# Side-chain swaps in a minibinder against a DUF309 protein

Target, a DUF309 domain-containing protein: MAEPDRSARQKDSYILRPEEAIEPEMSENDWRDFGRGITLFNNGQFWDSHEAWESVWKRHREPSRIFFQGLIQLAASHHQLNRGIYHGVVKHYNNAYLKLVQFPDSFLGVDLGMVKERIRQGLVEAARVGEESLMDFDPSLVVKIESDLQQLGD

Starting minibinder, 64 residues: SLARYLGEQIIEVLAKAGETELVQEMERQVREVLAQKDELSEAQLVQKMTSVIQSGFSKLMAMN

Co-folded model of the target and the binder:
């Protein structure tokens, strides 16, 4: 249980080809765990959201599965922010950003454009406040993931 | 520093993306941002670095 992002670290430098940044096929269990992860994330339960998305990630082998790794790392960053661990915040934000920028702004019903912008703003904010003043990090940048499941296709 | 960490990670990722003019231009832009470390605040460096990343990946993914 203590190895939430090991596989994500092993693959965090992968560059997708444009044709690989396509929505993966999602089973009923995948949609349920994916959606549950969003709900948990938006309720501030970042460790639990990480585990829900890891369950989805483990079921996929296609290159676009790094999308789930990106969300897993975003959850890890916010988890570290709650713990006051600066290097964890910036490392996980960076890794999440590098994966998610490769995907379209709307993906699996998520407003990913907003997510990418908030990670970018989070990195700038972390640099602004610095390691010694992490408690000054603007909490509005720890925002909820917006999703429209109507666009997921039935 | 955070800007240096971001820059090093991007160069590492770009080294795996192949040897195109776009990748080479992105690497050059990353190094130009890092060269400004004594003139800009850390937040300004990170802002410039993430702008390079966002613009570069947008172009890379459009190359098809």
């Amino acid at each position: 249980m203590a190895e939430p992002d090991r596989s994500a670290r092993q693959k965090d430098s992968y560059i997708l080809r444009p044709e690989e940044a396509i929505e993966p096929e999602m089973s009923e269990n995948d949609w349920r765990d994916f959606g549950r992860g969003i709900t948990l994330f938006n309720n501030g339960q970042f460790w639990d959201s990480h585990e829900a998305w890891e369950s989805v990630w483990k079921r996929h082998r296609e290159p676009s599965r790094i999308f789930f790794q990106g969300l897993i790392q975003l959850a890890a960053s916010h988890h570290q922010l709650n713990r006051g661990i600066y290097h964890g915040v910036v490392k996980h934000y960076n890794n999440a950003y590098l994966k998610l920028v490769q995907f379209p702004d709307s993906f699996l019903g998520v407003d990913l454009g907003m997510v990418k912008e908030r990670i970018r703003q989070g990195l700038v904010e972390a640099a602004r406040v610095g390691e010694e003043s992490l408690m000054d990090f603007d909490p509005s940048l720890v925002v909820k993931i917006e999703s429209d499941l109507q666009q997921l296709g039935d | 520093s955070l800007a240096r960490y971001l820059g090093e990670q991007i160069i590492e990722v770009l080294a795996k993306a192949g040897e195109t003019e776009l990748v080479q231009e992105m690497e050059r832009q990353v190094r130009e941002v890092l060269a400004q470390k004594d003139e800009l605040s850390e937040a300004q460096l990170v802002q410039k670095m993430t702008s390079v990343i966002q613009s570069g990946f947008s172009k890379l993914m459009a190359m098809n």

The site is mostly helical. The target offers nonpolar side chains, including Val90, Leu98, Val101, Leu123, Val124 and the loop residue Ile15, alongside polar Asn94 and positively charged Arg120 and Arg128. The binder meets them with helices 1 and 3.

All structures and binding outcomes here come from computation, not experiment. Each design makes one or two swaps in the reference, the best binder so far, and is compared with it. Swaps carry forward only when a design becomes the new reference.

## Design 1

Q: How does swapping Ala43 to Leu change affinity for the target?

A: It probably leaves it about unchanged. On helix 3, Ala43 rests against target Arg128. Leucine also reaches target Val124, as does binder Gln47, but binder Glu42 loses target Ala127. These changes may cancel out.

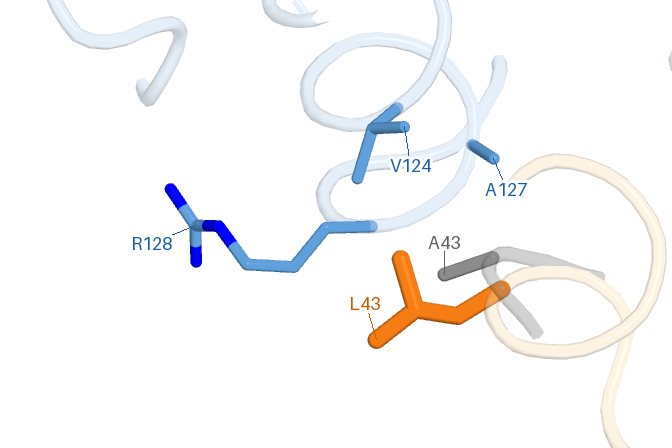
Ala43 to Leu, with the old side chain gray, the new one orange, and target Val124, Ala127 and Arg128 blue. Dashes in these pictures mark polar contacts in a single prediction; some don't hold up in repeat predictions, and the text doesn't count them.

## Design 2

Q: How do Val46 to Ile and Phe57 to Thr alter the way the binder recognises the target?

A: Predicted recognition worsens greatly, and no reliable complex emerges. In the reference, these helix 3 residues cover separate patches: Val46 meets target Leu123, Val124 and Ala127, while Phe57 meets target Ile15, Val101 and Gln102. Isoleucine could crowd the first, or threonine underfill the second.

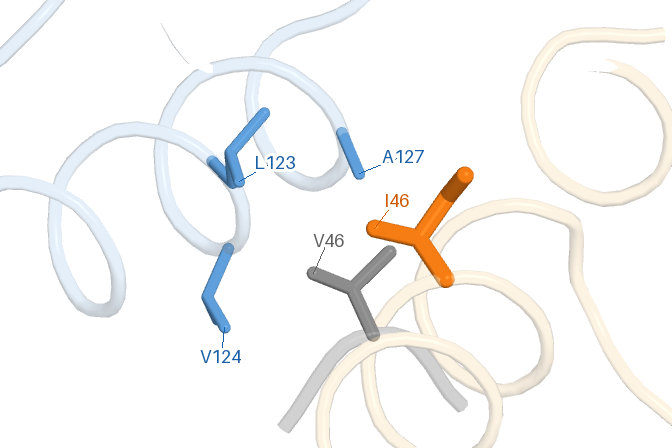
Val46 to Ile beside target Leu123, Val124 and Ala127.

## Design 3

Q: Does Tyr5 to Glu reduce the binder's affinity?

A: Yes, predicted affinity falls sharply. Tyr5, on helix 1, lies against target Asn94, and with glutamate the binder's placement becomes uncertain. A flexible, charged side chain may be a poor substitute for the broad ring.

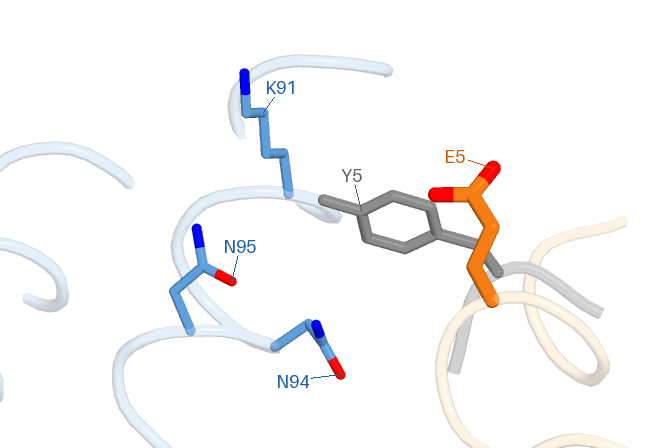
Tyr5 to Glu, overlaid on the reference pose, near target Lys91, Asn94 and Asn95.

## Design 4

Q: How do Lys16 to Glu and Gln47 to Arg change affinity?

A: They probably lower it. Position 16, on helix 1, loses a faint contact with target Ser13. On helix 3, Gln47 only grazes target Arg120 and Val124; arginine packs against the valine but brings its positive charge near Arg120. Repulsion may contribute, as may binder Ile10 losing target Leu98.

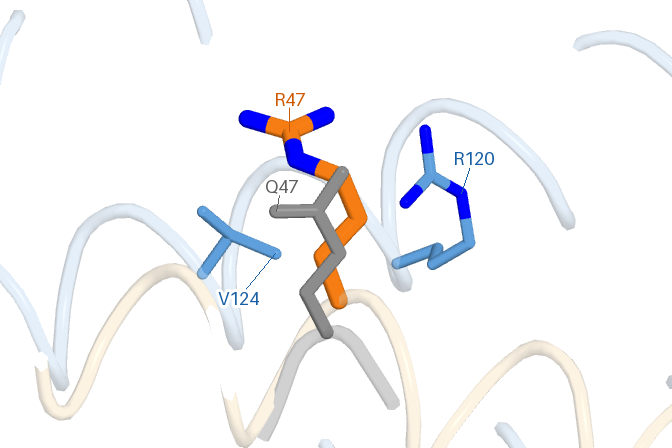
Gln47 to Arg beside target Arg120 and Val124.

## Design 5

Q: How do Val46 to Lys and Thr50 to Ile alter recognition?

A: Modelled recognition becomes much worse, with no dependable binding pose. Lysine puts a charge where Val46 meets nonpolar target Leu123, Val124 and Ala127, a plausible penalty. Isoleucine also replaces the threonine lying against target Tyr97 and Arg120, so the blame cannot be assigned.

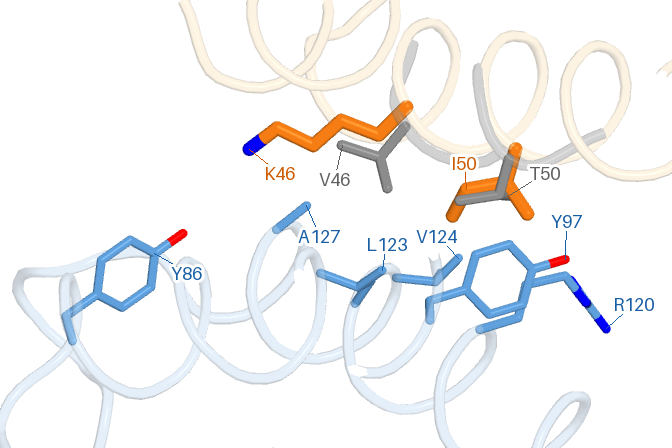
Val46 to Lys and Thr50 to Ile among target Tyr97, Arg120, Leu123 and Val124.

## Design 6

Q: Does Leu6 to Ser reduce affinity?

A: Yes, a large drop is predicted. Leu6 extends from helix 1 onto target Asn94, whereas the serine variant cannot be placed with confidence. Small, polar serine probably supplies too little packing surface.

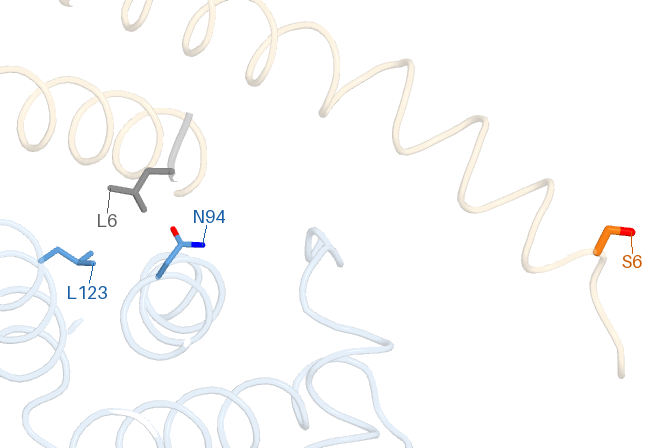
Leu6 to Ser, overlaid on the reference pose, near target Asn94 and Leu123.

## Design 7

Q: What do Tyr5 to Glu and Ala17 to Ile do to affinity?

A: They probably lower it greatly, leaving the complex poorly defined. In the reference, these helix 1 residues touch target Asn94 and Ile15, respectively. The glutamate swap is already damaging alone, so this says little about isoleucine.

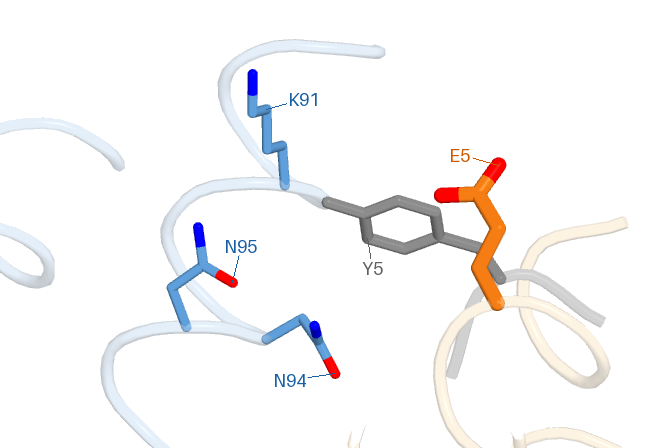
Tyr5 to Glu, laid onto the reference pose, with target Lys91, Asn94 and Asn95.

## Design 8

Q: How does Asn64 to Arg alter recognition?

A: Predicted recognition is essentially unchanged. The binder's last residue goes from brushing target Pro18 to resting against it, while binder Ile53 loses target Leu98. A contact made by a potentially mobile chain end may be worth little.

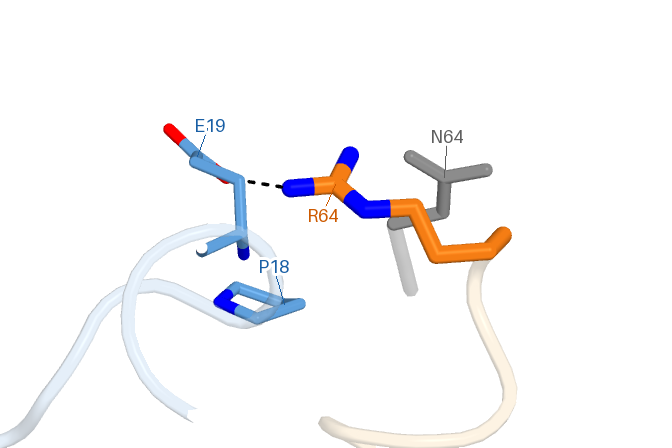
Asn64 to Arg near target Pro18 and Glu19, with the old binder laid onto the new pose.

## Design 9

Q: Does Phe57 to Trp reduce affinity?

A: Yes, computed affinity falls steeply, and no convincing pose remains. Phe57 fits against target Ile15, Val101 and Gln102. Tryptophan is also aromatic, but its larger double ring may not suit that space.

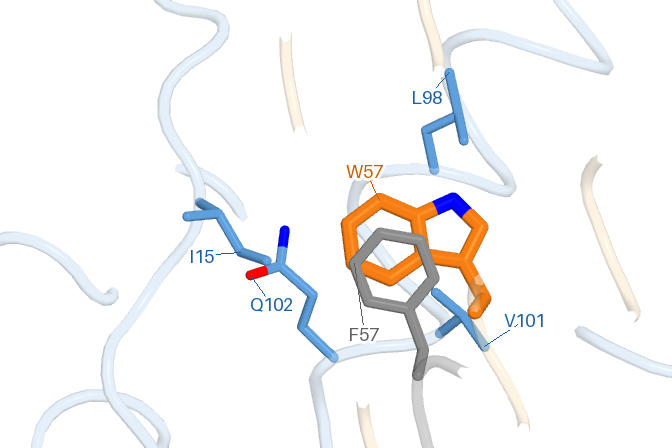
Phe57 to Trp among target Ile15, Leu98, Val101 and Gln102.

## Design 10

Q: How does Ala43 to Arg change affinity?

A: It probably lowers it a great deal. Ala43 touches target Arg128, and leucine is tolerated here, which suggests that like charges are more of a problem than added bulk. The variant's pose is too uncertain to confirm this.

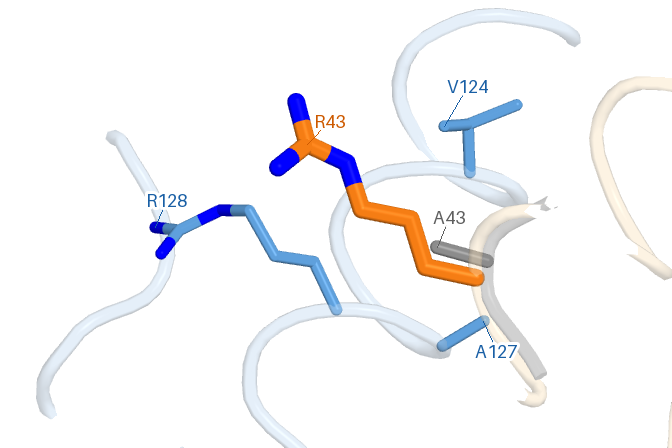
Ala43 to Arg, overlaid on the reference pose, near target Val124, Ala127 and Arg128.

## Design 11

Q: How does Phe57 to Ser affect recognition of the target?

A: Recognition is predicted to worsen greatly. Serine still touches target Val101 and adds a hydrogen bond to its backbone, but gives up target Ile15 and Gln102. Binder Leu2 also loses target Leu123. The hydrogen bond apparently cannot repay the lost ring packing.

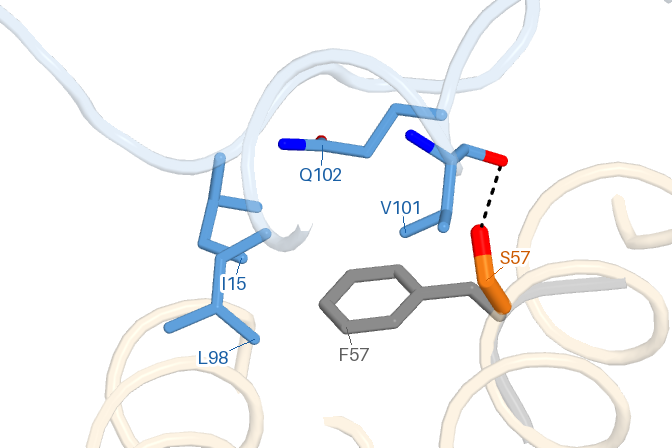
Phe57 to Ser among target Ile15, Leu98, Val101 and Gln102.

## Design 12

Q: Do Gln9 to Met and Ile10 to Arg reduce affinity?

A: Yes, this helix 1 pair is expected to reduce it. Methionine drops Gln9's light contacts with target Asn94, Asn95 and Leu98. Arginine keeps Ile10's contact with target Leu98 and hydrogen bonds to the side chain and backbone of target Asn94. However, binder Ile53 loses target Tyr97 and Leu98, and binder Leu2 loses target Leu123, possibly outweighing the new bonds.

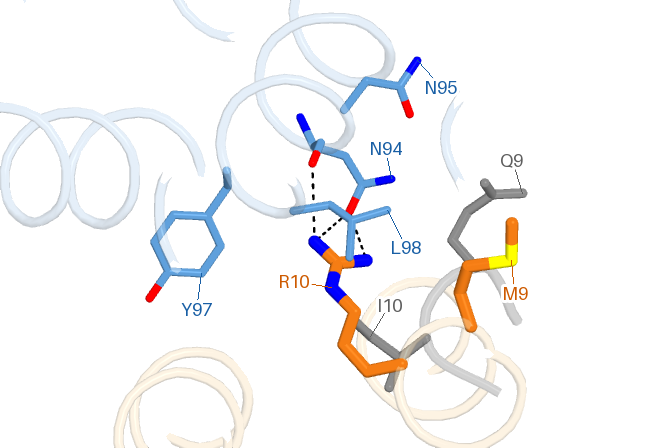
Ile10 to Arg and Gln9 to Met beside target Asn94, Asn95, Tyr97 and Leu98.

## Design 13

Q: How do Ile10 to Met and Glu42 to Phe change affinity?

A: They probably lower it sharply. In the reference, Ile10 meets target Leu98, and Glu42, on helix 3, meets target Ala127. Either replacement might disturb the fit, but without a trustworthy pose the cause stays open.

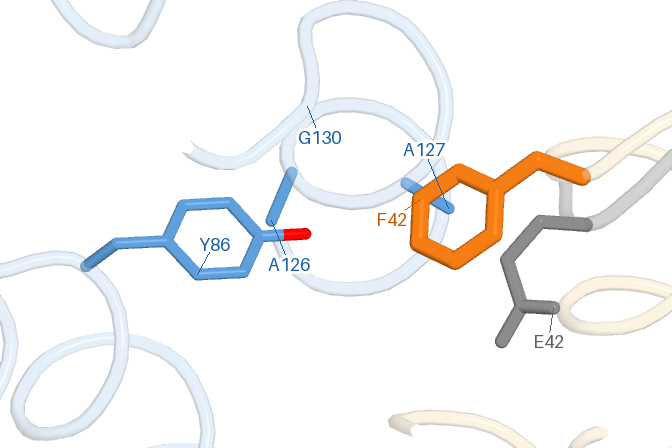
Glu42 to Phe near target Tyr86, Ala126, Ala127 and Gly130.

## Design 14

Q: How do Ile10 to Ala and Arg31 to Ala alter recognition?

A: Predicted recognition improves greatly, and this design becomes the reference. Ala10 only skims target Leu98, where isoleucine packs, and position 31, on helix 2, has no lasting target contact before or after.

Elsewhere, binder Leu6 takes over from Leu2 on target Leu123, binder Lys16 takes over from Val13 on target Ile15, and binder Ile53 loses target Leu98. A smaller residue 10 may let helix 1 settle differently, and alanine generally suits helices, but neither swap is tested alone.

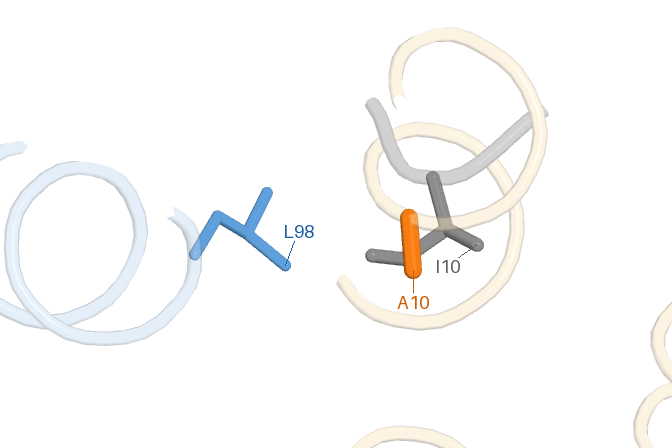
Ile10 to Ala beside target Leu98.

## Design 15

Q: Do Gln9 to Met and Ile53 to Ala reduce affinity?

A: Yes, the predicted loss is large, with no clear bound arrangement. In the reference, Gln9 lightly touches target Asn94 and Leu98, while Ile53, on helix 3, leans on target Tyr97. Alanine may leave a gap beside that ring, though methionine could contribute too.

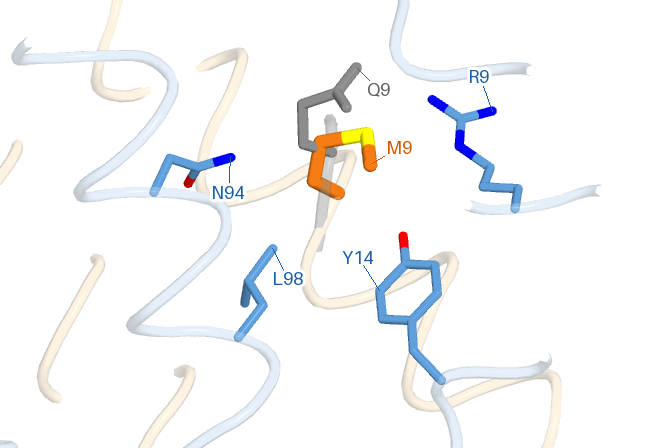
Gln9 to Met near target Arg9, Tyr14, Asn94 and Leu98.

## Design 16

Q: How does Ala43 to Met change affinity?

A: It probably raises it, and the swap joins Ala10 and Ala31 in the new reference. Methionine keeps the contact with target Arg128 and adds target Val124, which binder Gln47 now meets too.

Leucine makes the same gains in design 1, but here binder Glu42 also holds on to target Ala127. An unbranched, flexible side chain may fit more easily, although the two swaps are made in different references.

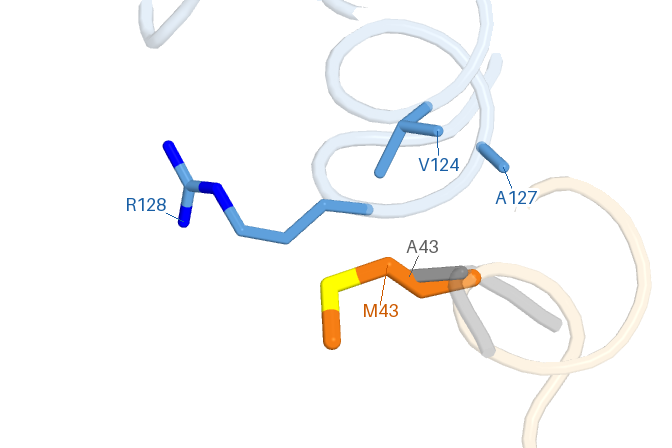
Ala43 to Met beside target Val124, Ala127 and Arg128.

## Design 17

Q: How does Tyr5 to Glu alter recognition in this reference?

A: Modelled recognition again worsens severely, and the binder has no assured position. The swaps carried forward apparently cannot compensate for removing the ring from target Asn94.

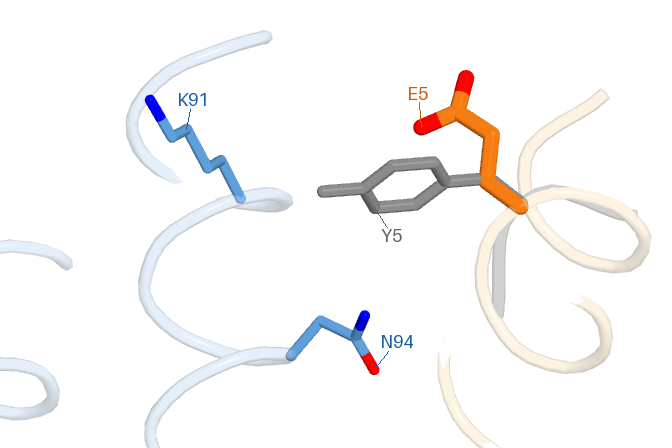
Tyr5 to Glu, overlaid on the reference pose, near target Lys91 and Asn94.

## Design 18

Q: Do Glu42 to Tyr and Gln54 to Phe reduce affinity?

A: Yes, expected affinity drops heavily, and the pose is unreliable. In the reference, Glu42 sits against target Ala127 and Gln54 just reaches target Tyr97. One or both new rings on helix 3 may be too bulky.

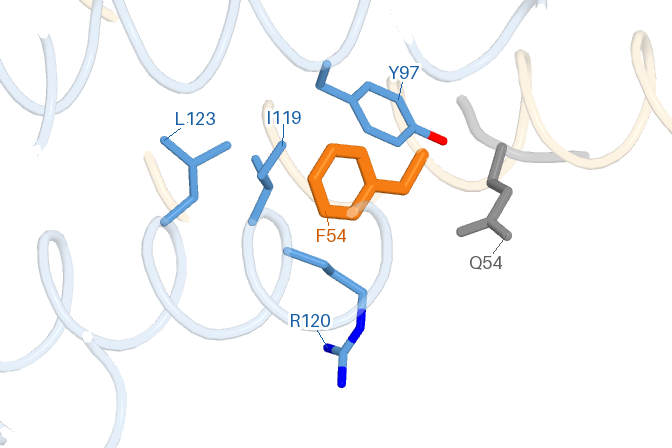
Gln54 to Phe near target Tyr97, Ile119, Arg120 and Leu123.

## Design 19

Q: How does Tyr5 to Asp change affinity?

A: It probably lowers it greatly, with no credible complex predicted. Like glutamate, aspartate seems unable to replace tyrosine's packing against target Asn94, even with positively charged target Lys91 nearby.

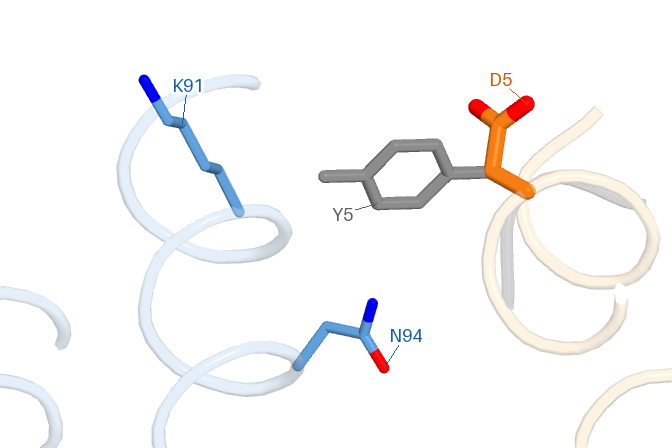
Tyr5 to Asp, overlaid on the reference pose, near target Lys91 and Asn94.

## The best design

Design 16 is the best overall, predicted to bind far better than the start. It carries Ile10 to Ala, Arg31 to Ala and Ala43 to Met.

Final sequence: SLARYLGEQAIEVLAKAGETELVQEMERQVAEVLAQKDELSEMQLVQKMTSVIQSGFSKLMAMN

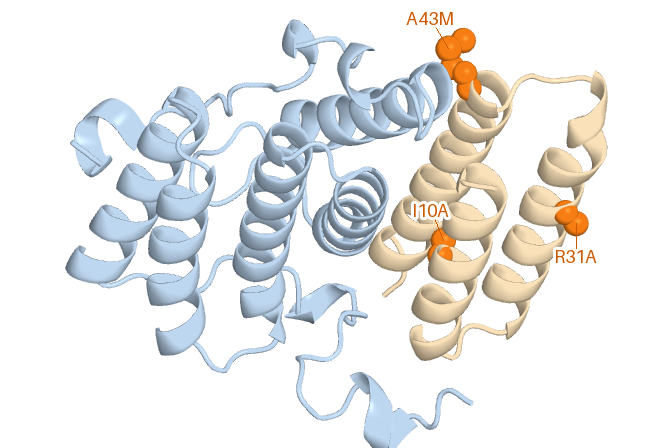
The final complex, with the target pale blue, the binder pale orange and the side chains that differ from the start as orange spheres.

## What this target wants from a binder

The predictions favor closely fitted, largely nonpolar packing from two helices. On helix 1, they favor aromatic Tyr5 against target Asn94 and nonpolar Leu6 against target Asn94 and Leu123. Binder Leu2 covers target Val90, Ala126 and Ala127, while binder Val13 and Lys16 reach target Tyr14 and Ile15. Small Ala10 is favored together with Ala31, their separate effects unknown.

On helix 3, they favor phenylalanine at 57, against target Ile15, Leu98, Val101 and Gln102, and flexible, nonpolar methionine at 43, against target Val124 and Arg128. Between them, binder Val46, Thr50 and Ile53 supply compact packing that seems worth keeping, though they are changed only in paired swaps.

The predictions disfavor acidic residues at binder position 5, serine at 6, arginine at 43, and both serine and tryptophan at 57. Paired swaps also suggest caution with positive charge at 46 or 47, long side chains at 10, and rings at 42 or 54. Where a design gains hydrogen bonds but loses packing, predicted binding is weaker.